Shaping an antibody against a DUF6487 protein

A phenylalanine sits on a helical stretch of our target, with leucine and isoleucine close by and loops rich in polar and charged residues around it. What should an antibody offer such a surface? The target is a DUF6487 domain-containing protein from Bacillota, and the binder is an antibody Fv. Every structure and binding outcome here comes from computation rather than experiment.

The target sequence is: MKCPECGKECRKGFIEAKDSGSITQLFTSVIWYPEDEKDKMIRKNTVHLSLHGEGYYCDECMKVIGVFAEK

The starting antibody is: VH: QVQLVESGPEMRKPGESLKISCKTSGYTSDDNFIAWVRQLPGKGLQWMGIIYLFDGETRYHPSVQGHVTMSTDSSLTTAYLQWSSLKASDTGIYYCARLEVEPRGAEVFKSWGQGTLVTVSS VL: DIQLTQSPDSLAVSLGERATINCKSSQSLFDSKRGQNLLAWYQHKSGQPPKLLFFWASYRASGVSDRFSGSGSGTDFTLTIDNLQAEDVALYYCQHTAQLPVNFGQGTKLEIK

Here is the predicted structure of the unmutated complex.
């Protein structure tokens, strides 16, 4: 998939909210990691996302699309 | 295995500044949450606050809010505890501890630094 | 804030006997999302950092002797040390992780009688 801002190829990975407990949930973080690290206990190439930006909701798919900077 | 190594003992006079450190080493993920816990003379353990090293976000115990500052370095591997103006009542032992999430999701302070003795006297 | 009150403040127990330390919370520590009580126990010996003994009230941390046991729920929790040994002389603390601040109890000093 090509980057909509610069046109360069993007690497596939996964976005998820980090595990949260009563304490860690106060420091909510959403991460991206490369596909080849999906099943690793410890990941080395995790990117933390800044969740401030524009998002787009598709009423047909019930999905949100956004572009988020690395923190 | 995570290791926490604190800076050495400090002696200061009231009103002086001080910055002590807690360096994390070994395998550490982006989940470095470092708490500071102190023991004042004749008192028990007191949790002072916690910092998420990745972005520097902090939460302080109300009793130390405004009196101490927690921070990290550019490599995001060292936690600092800092006073701009020490009081005699700050004399005590200061521990750092890493918040760990056990496989079943329990949040625990399993890895601890060796403690830093801070002595503040005229 | 959640307060933890330990009892007794100190106790002396003969070698080989049972020591019992209680921790009472001002609010329930049961977390329905996790189905667990968010209470931990720590041992603190002079000259050493604190050592985790139990989390979730009754779950033993690795490397902790089976002479130690943790129990309780809601607001009332107990640390029990059977067959007391000399190396068990320490301060013992409960701590909750239910909300910030994550307060410790005031501590219980355990001595050999």
């Amino acid at each position: 998939m090509k980057c909509p801002e610069c046109g360069k190829e993007c690497r596939k990975g996964f976005i998820e909210a980090k595990d949260s407990g009563s304490i860690t949930q106060l420091f909510t973080s959403v991460i991206w990691y490369p596909e080849d690290e999906k099943d690793k206990m410890i990941r080395k190439n995790t990117v933390h996302l800044s969740l401030h930006g524009e998002g787009y909701y598709c009423d047909e798919c019930m999905k949100v699309i956004g572009v988020f900077a690395e923190k | 295995q995570v290791q926490l190594v604190e800076s050495g003992p400090e002696m200061r006079k009231p009103g002086e500044s001080l910055k002590i450190s807690c360096k994390t080493s070994g395998y550490t993920s982006d989940d470095n949450f470092i708490a500071w816990v102190r023991q004042l003379p004749g008192k028990g353990l007191q949790w002072m606050g916690i910092i998420y090293l990745f972005d520097g976000e902090t939460r302080y115990h109300p009793s130390v809010q405004g009196h101490v500052t927690m921070s990290t370095d550019s490599s995001l591997t060292t936690a600092y505890l800092q006073w701009s103006s020490l009081k005699a009542s700050d004399t005590g032992i200061y521990y750092c501890a890493r918040l760990e999430v056990e496989p079943r999701g329990a949040e625990v302070f399993k890895s601890w630094g060796q403690g830093t003795l801070v002595t503040v006297s005229s | 804030d959640i307060q933890l009150t330990q009892s007794p403040d100190s106790l002396a127990v003969s070698l080989g006997e049972r020591a019992t330390i209680n921790c009472k919370s001002s609010q329930s520590l049961f977390d329905s999302k996790r189905g667990q009580n968010l209470l931990a126990w720590y041992q603190h010996k002079s000259g050493q950092p604190p050592k985790l003994l139990f989390f979730w009230a009754s779950y033993r941390a690795s490397g902790v002797s089976d002479r130690f046991s943790g129990s309780g729920s809601g607001t009332d929790f107990t640390l029990t040390i059977d067959n007391l040994q000399a190396e068990d002389v320490a301060l013992y603390y409960c701590q909750h992780t239910a909300q910030l601040p994550v307060n410790f109890g005031q501590g219980t000093k355990l001595e050999i009688k």

Heavy and light chain residues carry the prefixes H: and L:, target residues carry none, and numbering runs sequentially along each chain. We compare each variant with the parent sequence, the best design so far. At the outset, the antibody cannot be placed reliably on the target.

If we make H:E107N/L:L38I, do we lose affinity? Yes, predicted affinity falls. We remove a charge from CDR-H3 and shift a side-chain branch in CDR-L1, but neither antibody has a trustworthy placement, so contacts cannot tell us why.

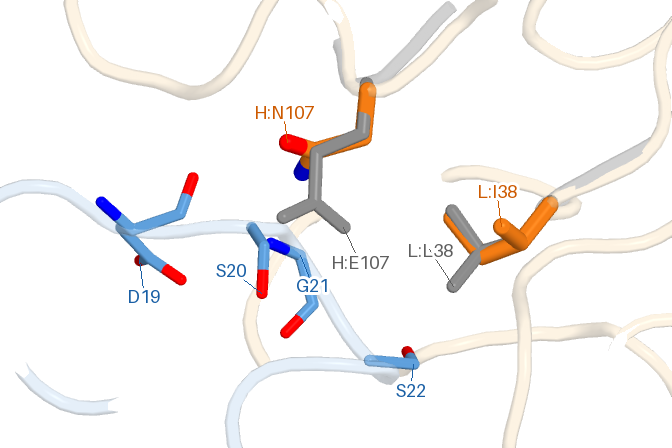
H:E107N/L:L38I near D19, S20, G21 and S22, with the old binder laid onto the new pose, old side chains gray, new ones orange and target residues blue. Throughout, dashed lines are the polar contacts of just the one model drawn; some don't hold up in repeat predictions, and the text doesn't count them.

How does predicted affinity change with H:Y27F? It holds about steady. The CDR-H1 ring loses its hydroxyl, the binding geometry stays uncertain, and we keep the parent sequence.

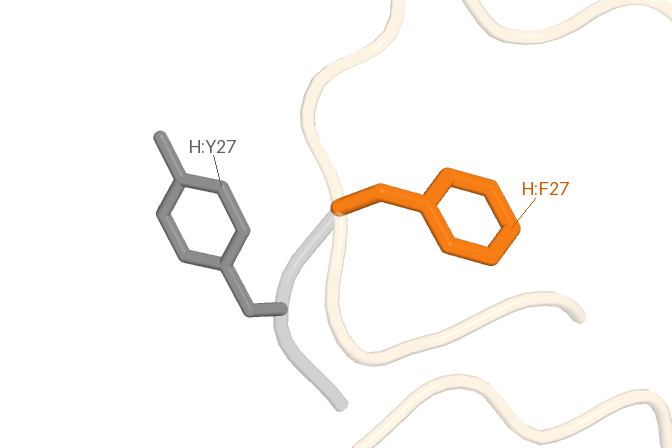
H:Y27F, with the old binder laid onto the new pose and no target residue near enough to draw.

Does H:F33Y/H:F54Y leave binding intact? Yes, the prediction is essentially untouched. Adding hydroxyls to these rings in CDR-H1 and CDR-H2 still yields no dependable complex, so the pair is set aside.

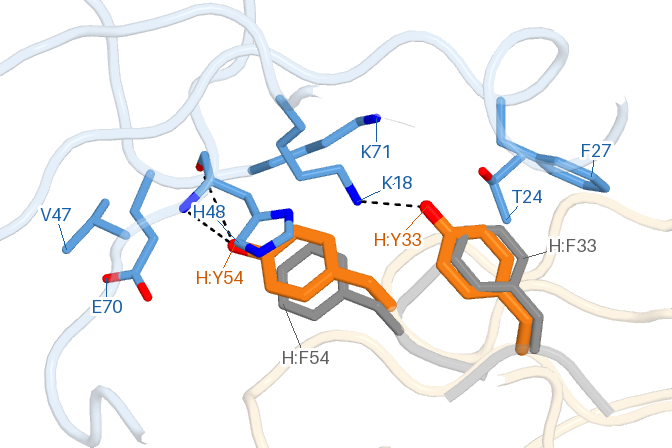
H:F33Y/H:F54Y with target residues K18, T24, F27, V47, H48, E70 and K71.

If we make H:F33L/H:F54Y, do we lose affinity? No, we are predicted to gain it, and this becomes the parent sequence. An interface now emerges. H:L33 rests against T24 and F27 on the helix, while H:Y54 lies against V47, H48, E70 and K71, hydrogen bonding to E70 and the backbone of H48.

The previous variant differs only at H:33, so leucine suits that spot better than tyrosine, perhaps because a smaller, nonpolar side chain fits more easily beside the helix.

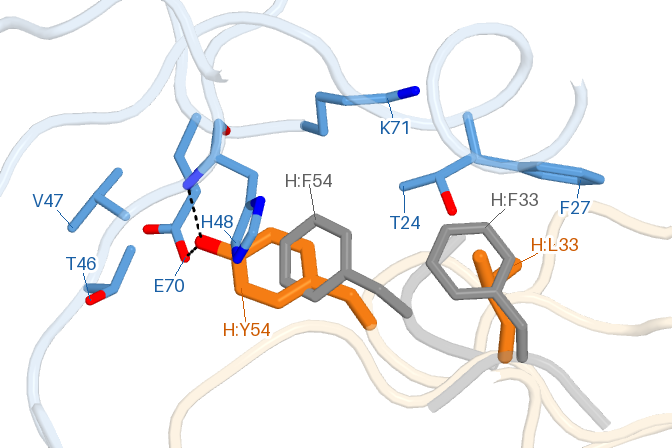
H:F33L/H:F54Y with target residues T24, F27, T46, V47, H48, E70 and K71.

What does H:Y52F do to predicted affinity? It rises, and we carry the replacement forward. This CDR-H2 tyrosine contacts F27 and T28 and hydrogen bonds to H48. Phenylalanine gives up that bond but nestles against all three, and K71 too. Elsewhere, H:D30 gains contact with K44 and a hydrogen bond to the N45 backbone. A plain ring apparently fits well enough to outweigh a lost polar interaction.

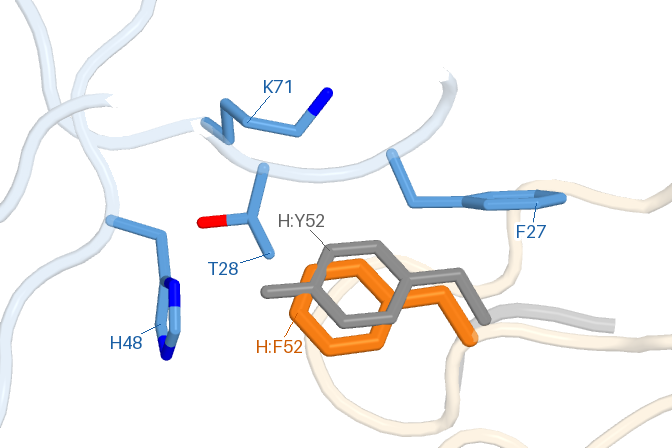
H:Y52F among target residues F27, T28, H48 and K71.

Does H:T28S leave binding intact? Yes, modelled binding hardly moves. This CDR-H1 residue hydrogen bonds to K44 through its own backbone either way, which probably explains why the methyl group matters little. The parent sequence keeps threonine.

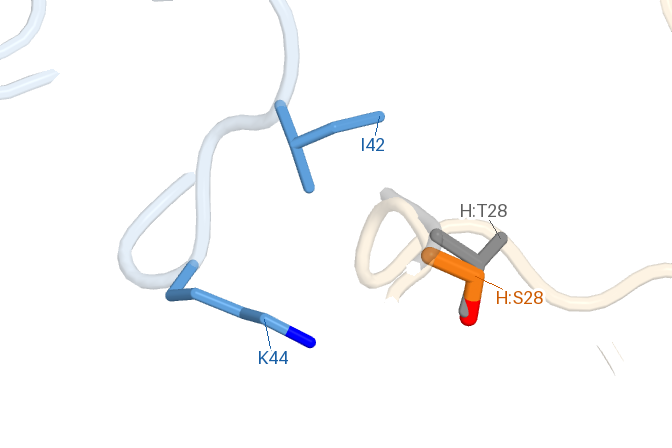
H:T28S beside target residues I42 and K44.

If we make H:F52H/H:Y54S, do we lose affinity? Yes, predicted affinity falls steeply, and the antibody no longer has a reliable placement. The ring against F27 becomes more polar, and serine is probably too short to span H48, E70 and K71 as tyrosine does. We cannot divide the blame between them.

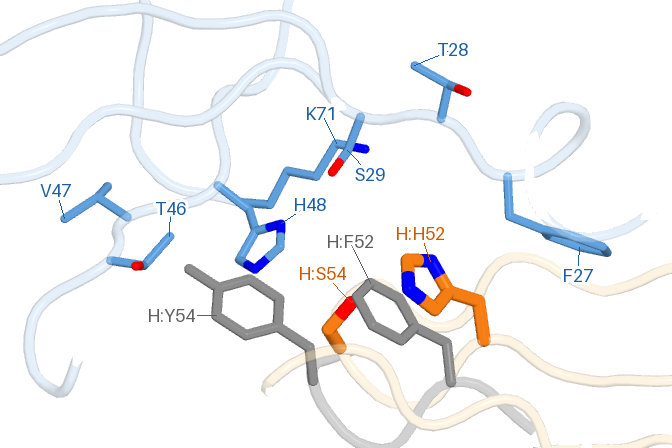
H:F52H/H:Y54S with target residues F27, T28, S29, T46, V47, H48 and K71.

What change in predicted affinity follows from H:Y54F? It drops sharply, and the complex again becomes uncertain. Only a hydroxyl is removed, so we can infer that the tyrosine's hydrogen bonding around E70 and the H48 backbone anchors the antibody in a way the ring alone cannot. Notice how differently the same replacement fares just two positions apart.

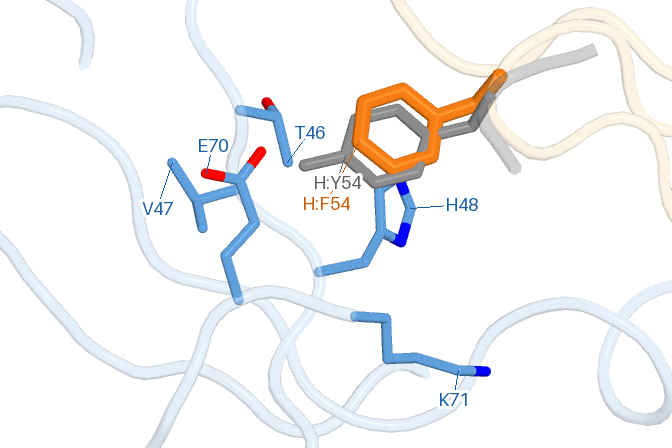
H:Y54F with target residues T46, V47, H48, E70 and K71.

Does H:F52Y/L:K33T leave binding intact? No, it badly impairs predicted binding. Tyrosine recovers its hydrogen bond to H48 but loses the snug contact with H48 and K71. In CDR-L1, lysine grazes S20, whereas threonine makes no lasting contact. H:D30 also lets go of K44 and the N45 and T46 backbones, and new contacts from H:Y27 to M41 evidently do not compensate.

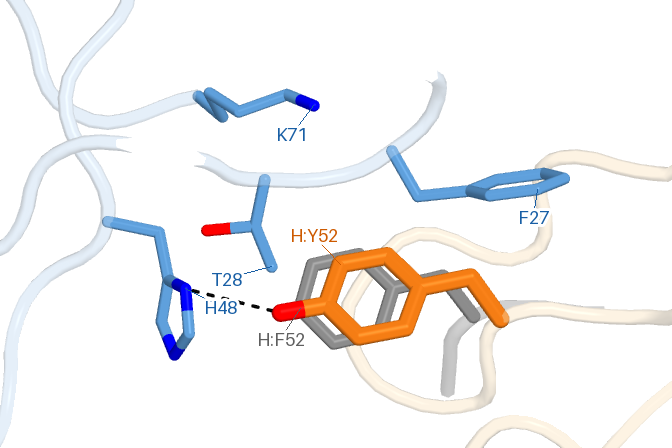
H:F52Y among target residues F27, T28, H48 and K71.

If we make H:D30N/H:V101E, do we lose affinity? No, the prediction improves, and both replacements join the parent sequence. In CDR-H1, asparagine retains aspartate's contact with T46 and the bond to its backbone, gives up K44 and N45, and adds a hydrogen bond to H48. Its amide can donate as well as accept, which may suit this loop.

In CDR-H3, a valine that only brushes T24 becomes a glutamate that hydrogen bonds to the G21 backbone. Either replacement could drive the gain, which comes despite a lost salt bridge between H:D31 and K18.

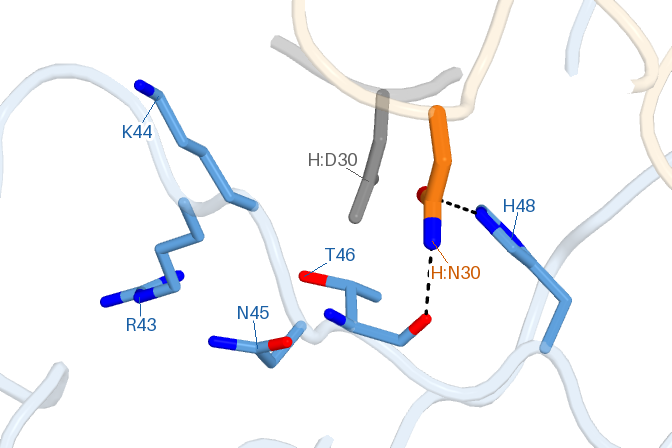
H:D30N beside target residues R43, K44, N45, T46 and H48.

How does predicted affinity respond to H:Y54E? It falls a long way. Glutamate merely skims H48 and E70, reproducing neither the ring's packing nor its hydrogen bonds, and E70 may repel its charge. The H:N30 bond to H48 and the H:Y27 contact with I42 also disappear, although H:D31 regains its salt bridge.

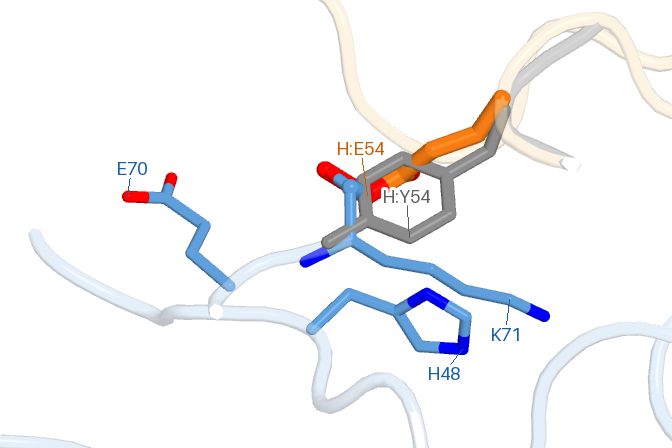
H:Y54E near target residues H48, E70 and K71, with the old binder laid onto the new pose.

Does H:N30S/H:F52Q leave binding intact? No, computed binding is much weaker. Serine makes only glancing contact with K18, T46 and H48, losing asparagine's hydrogen bonds, and glutamine keeps only F27 among the ring's partners. H:Y54 also stops packing against E70 and K71, suggesting that these side chains around H48 support one another.

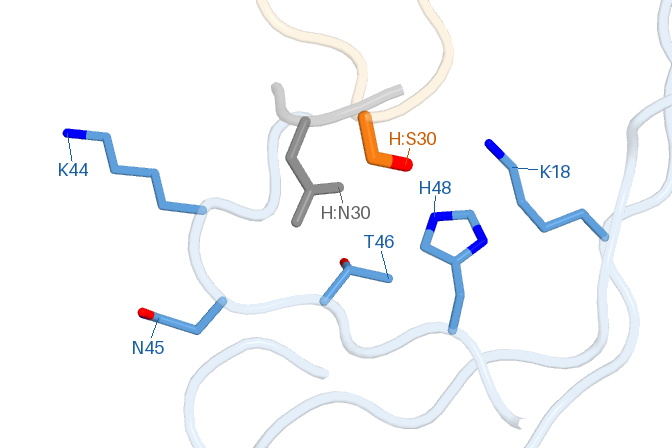
H:N30S with target residues K18, K44, N45, T46 and H48.

If we make H:S29G/L:Q99D, do we lose affinity? No, we gain predicted affinity, and this variant becomes the parent sequence. Serine in CDR-H1 lightly touches I42 and R43, and glycine adds only a faint contact with K44. In CDR-L3, glutamine and aspartate both just graze I23. The contacts do not explain the gain, though glycine might let its loop bend more comfortably.

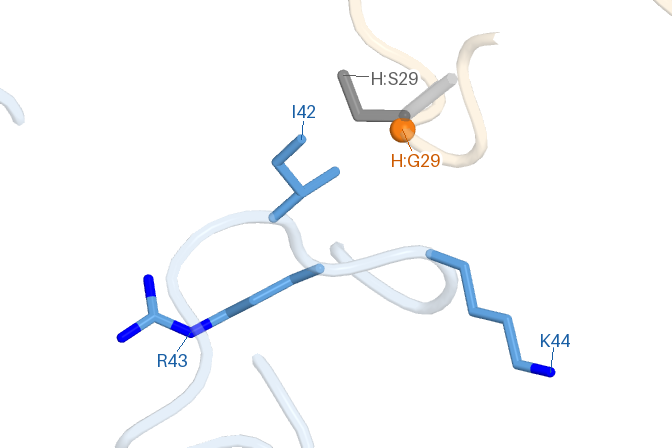
H:S29G beside target residues I42, R43 and K44.

What happens to predicted affinity with H:F52Y/L:R34H? It falls heavily. Tyrosine again trades packing against H48 and K71 for a hydrogen bond to H48. In CDR-L1, arginine holds D19 through a salt bridge and a bond to its backbone, while the shorter, mostly neutral histidine finds no stable partner. Both changes plausibly contribute.

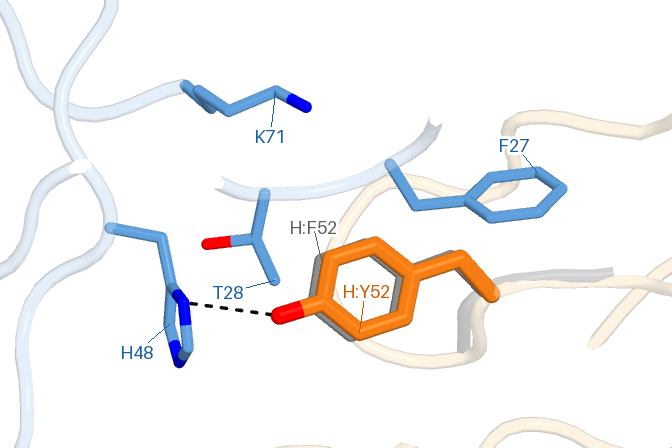
H:F52Y with target residues F27, T28, H48 and K71.

Does H:L33R/L:D99N leave binding intact? No, predicted binding suffers severely, and no reliable complex remains. Arginine puts a long, charged side chain where leucine fits against T24 and F27. That seems the likelier cause, since L:D99 scarcely reaches I23, but the pair does not isolate it.

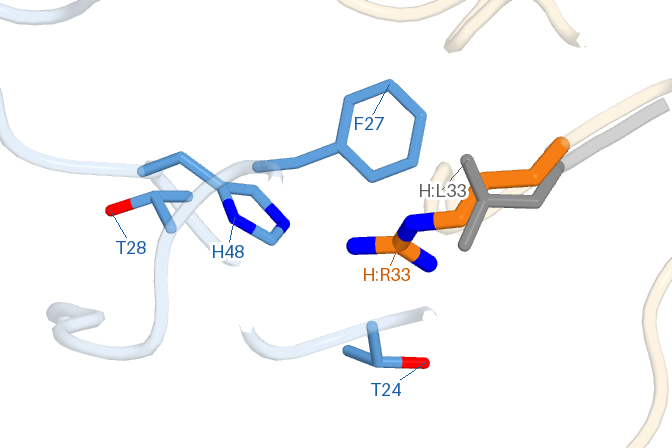
H:L33R with target residues T24, F27, T28 and H48.

The best design overall therefore carries H:S29G/H:D30N/H:F33L/H:Y52F/H:F54Y/H:V101E/L:Q99D. It is predicted to bind far better than the starting antibody, through a confidently modelled interface.

Its sequence is: VH: QVQLVESGPEMRKPGESLKISCKTSGYTGNDNLIAWVRQLPGKGLQWMGIIFLYDGETRYHPSVQGHVTMSTDSSLTTAYLQWSSLKASDTGIYYCARLEEEPRGAEVFKSWGQGTLVTVSS VL: DIQLTQSPDSLAVSLGERATINCKSSQSLFDSKRGQNLLAWYQHKSGQPPKLLFFWASYRASGVSDRFSGSGSGTDFTLTIDNLQAEDVALYYCQHTADLPVNFGQGTKLEIK

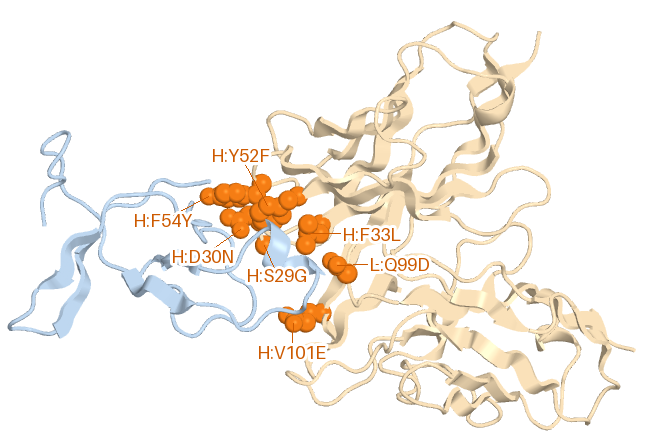
The whole final complex, with the target pale blue, the binder pale orange and side chains that differ from the start as orange spheres.

So what does this target want? Against the helix, the predictions favor nonpolar side chains: H:L33, H:I50 and H:F52 around F27, and H:L99, L:L100 and L:V102 around I23. Around H48 they favor tyrosine at H:54, supplying both ring and hydroxyl, and a plain phenylalanine at H:52. These two preferences have the firmest support, because single replacements test them.

Polar partners complete the favored interface, though their separate contributions are untested. H:N30 bonds to T46 and H48, H:E101 and H:E107 engage the backbone from G21 to T24, H:D55 and H:E57 pair with K71, and L:K33 and L:R34 pair with D19.

The predictions argue against phenylalanine or glutamate at H:54 and tyrosine at H:52 or H:33. Less directly, from paired replacements, they also discourage other polar residues at H:52, serine at H:30 or H:54, arginine at H:33, and removing the charges at H:107, L:33 or L:34.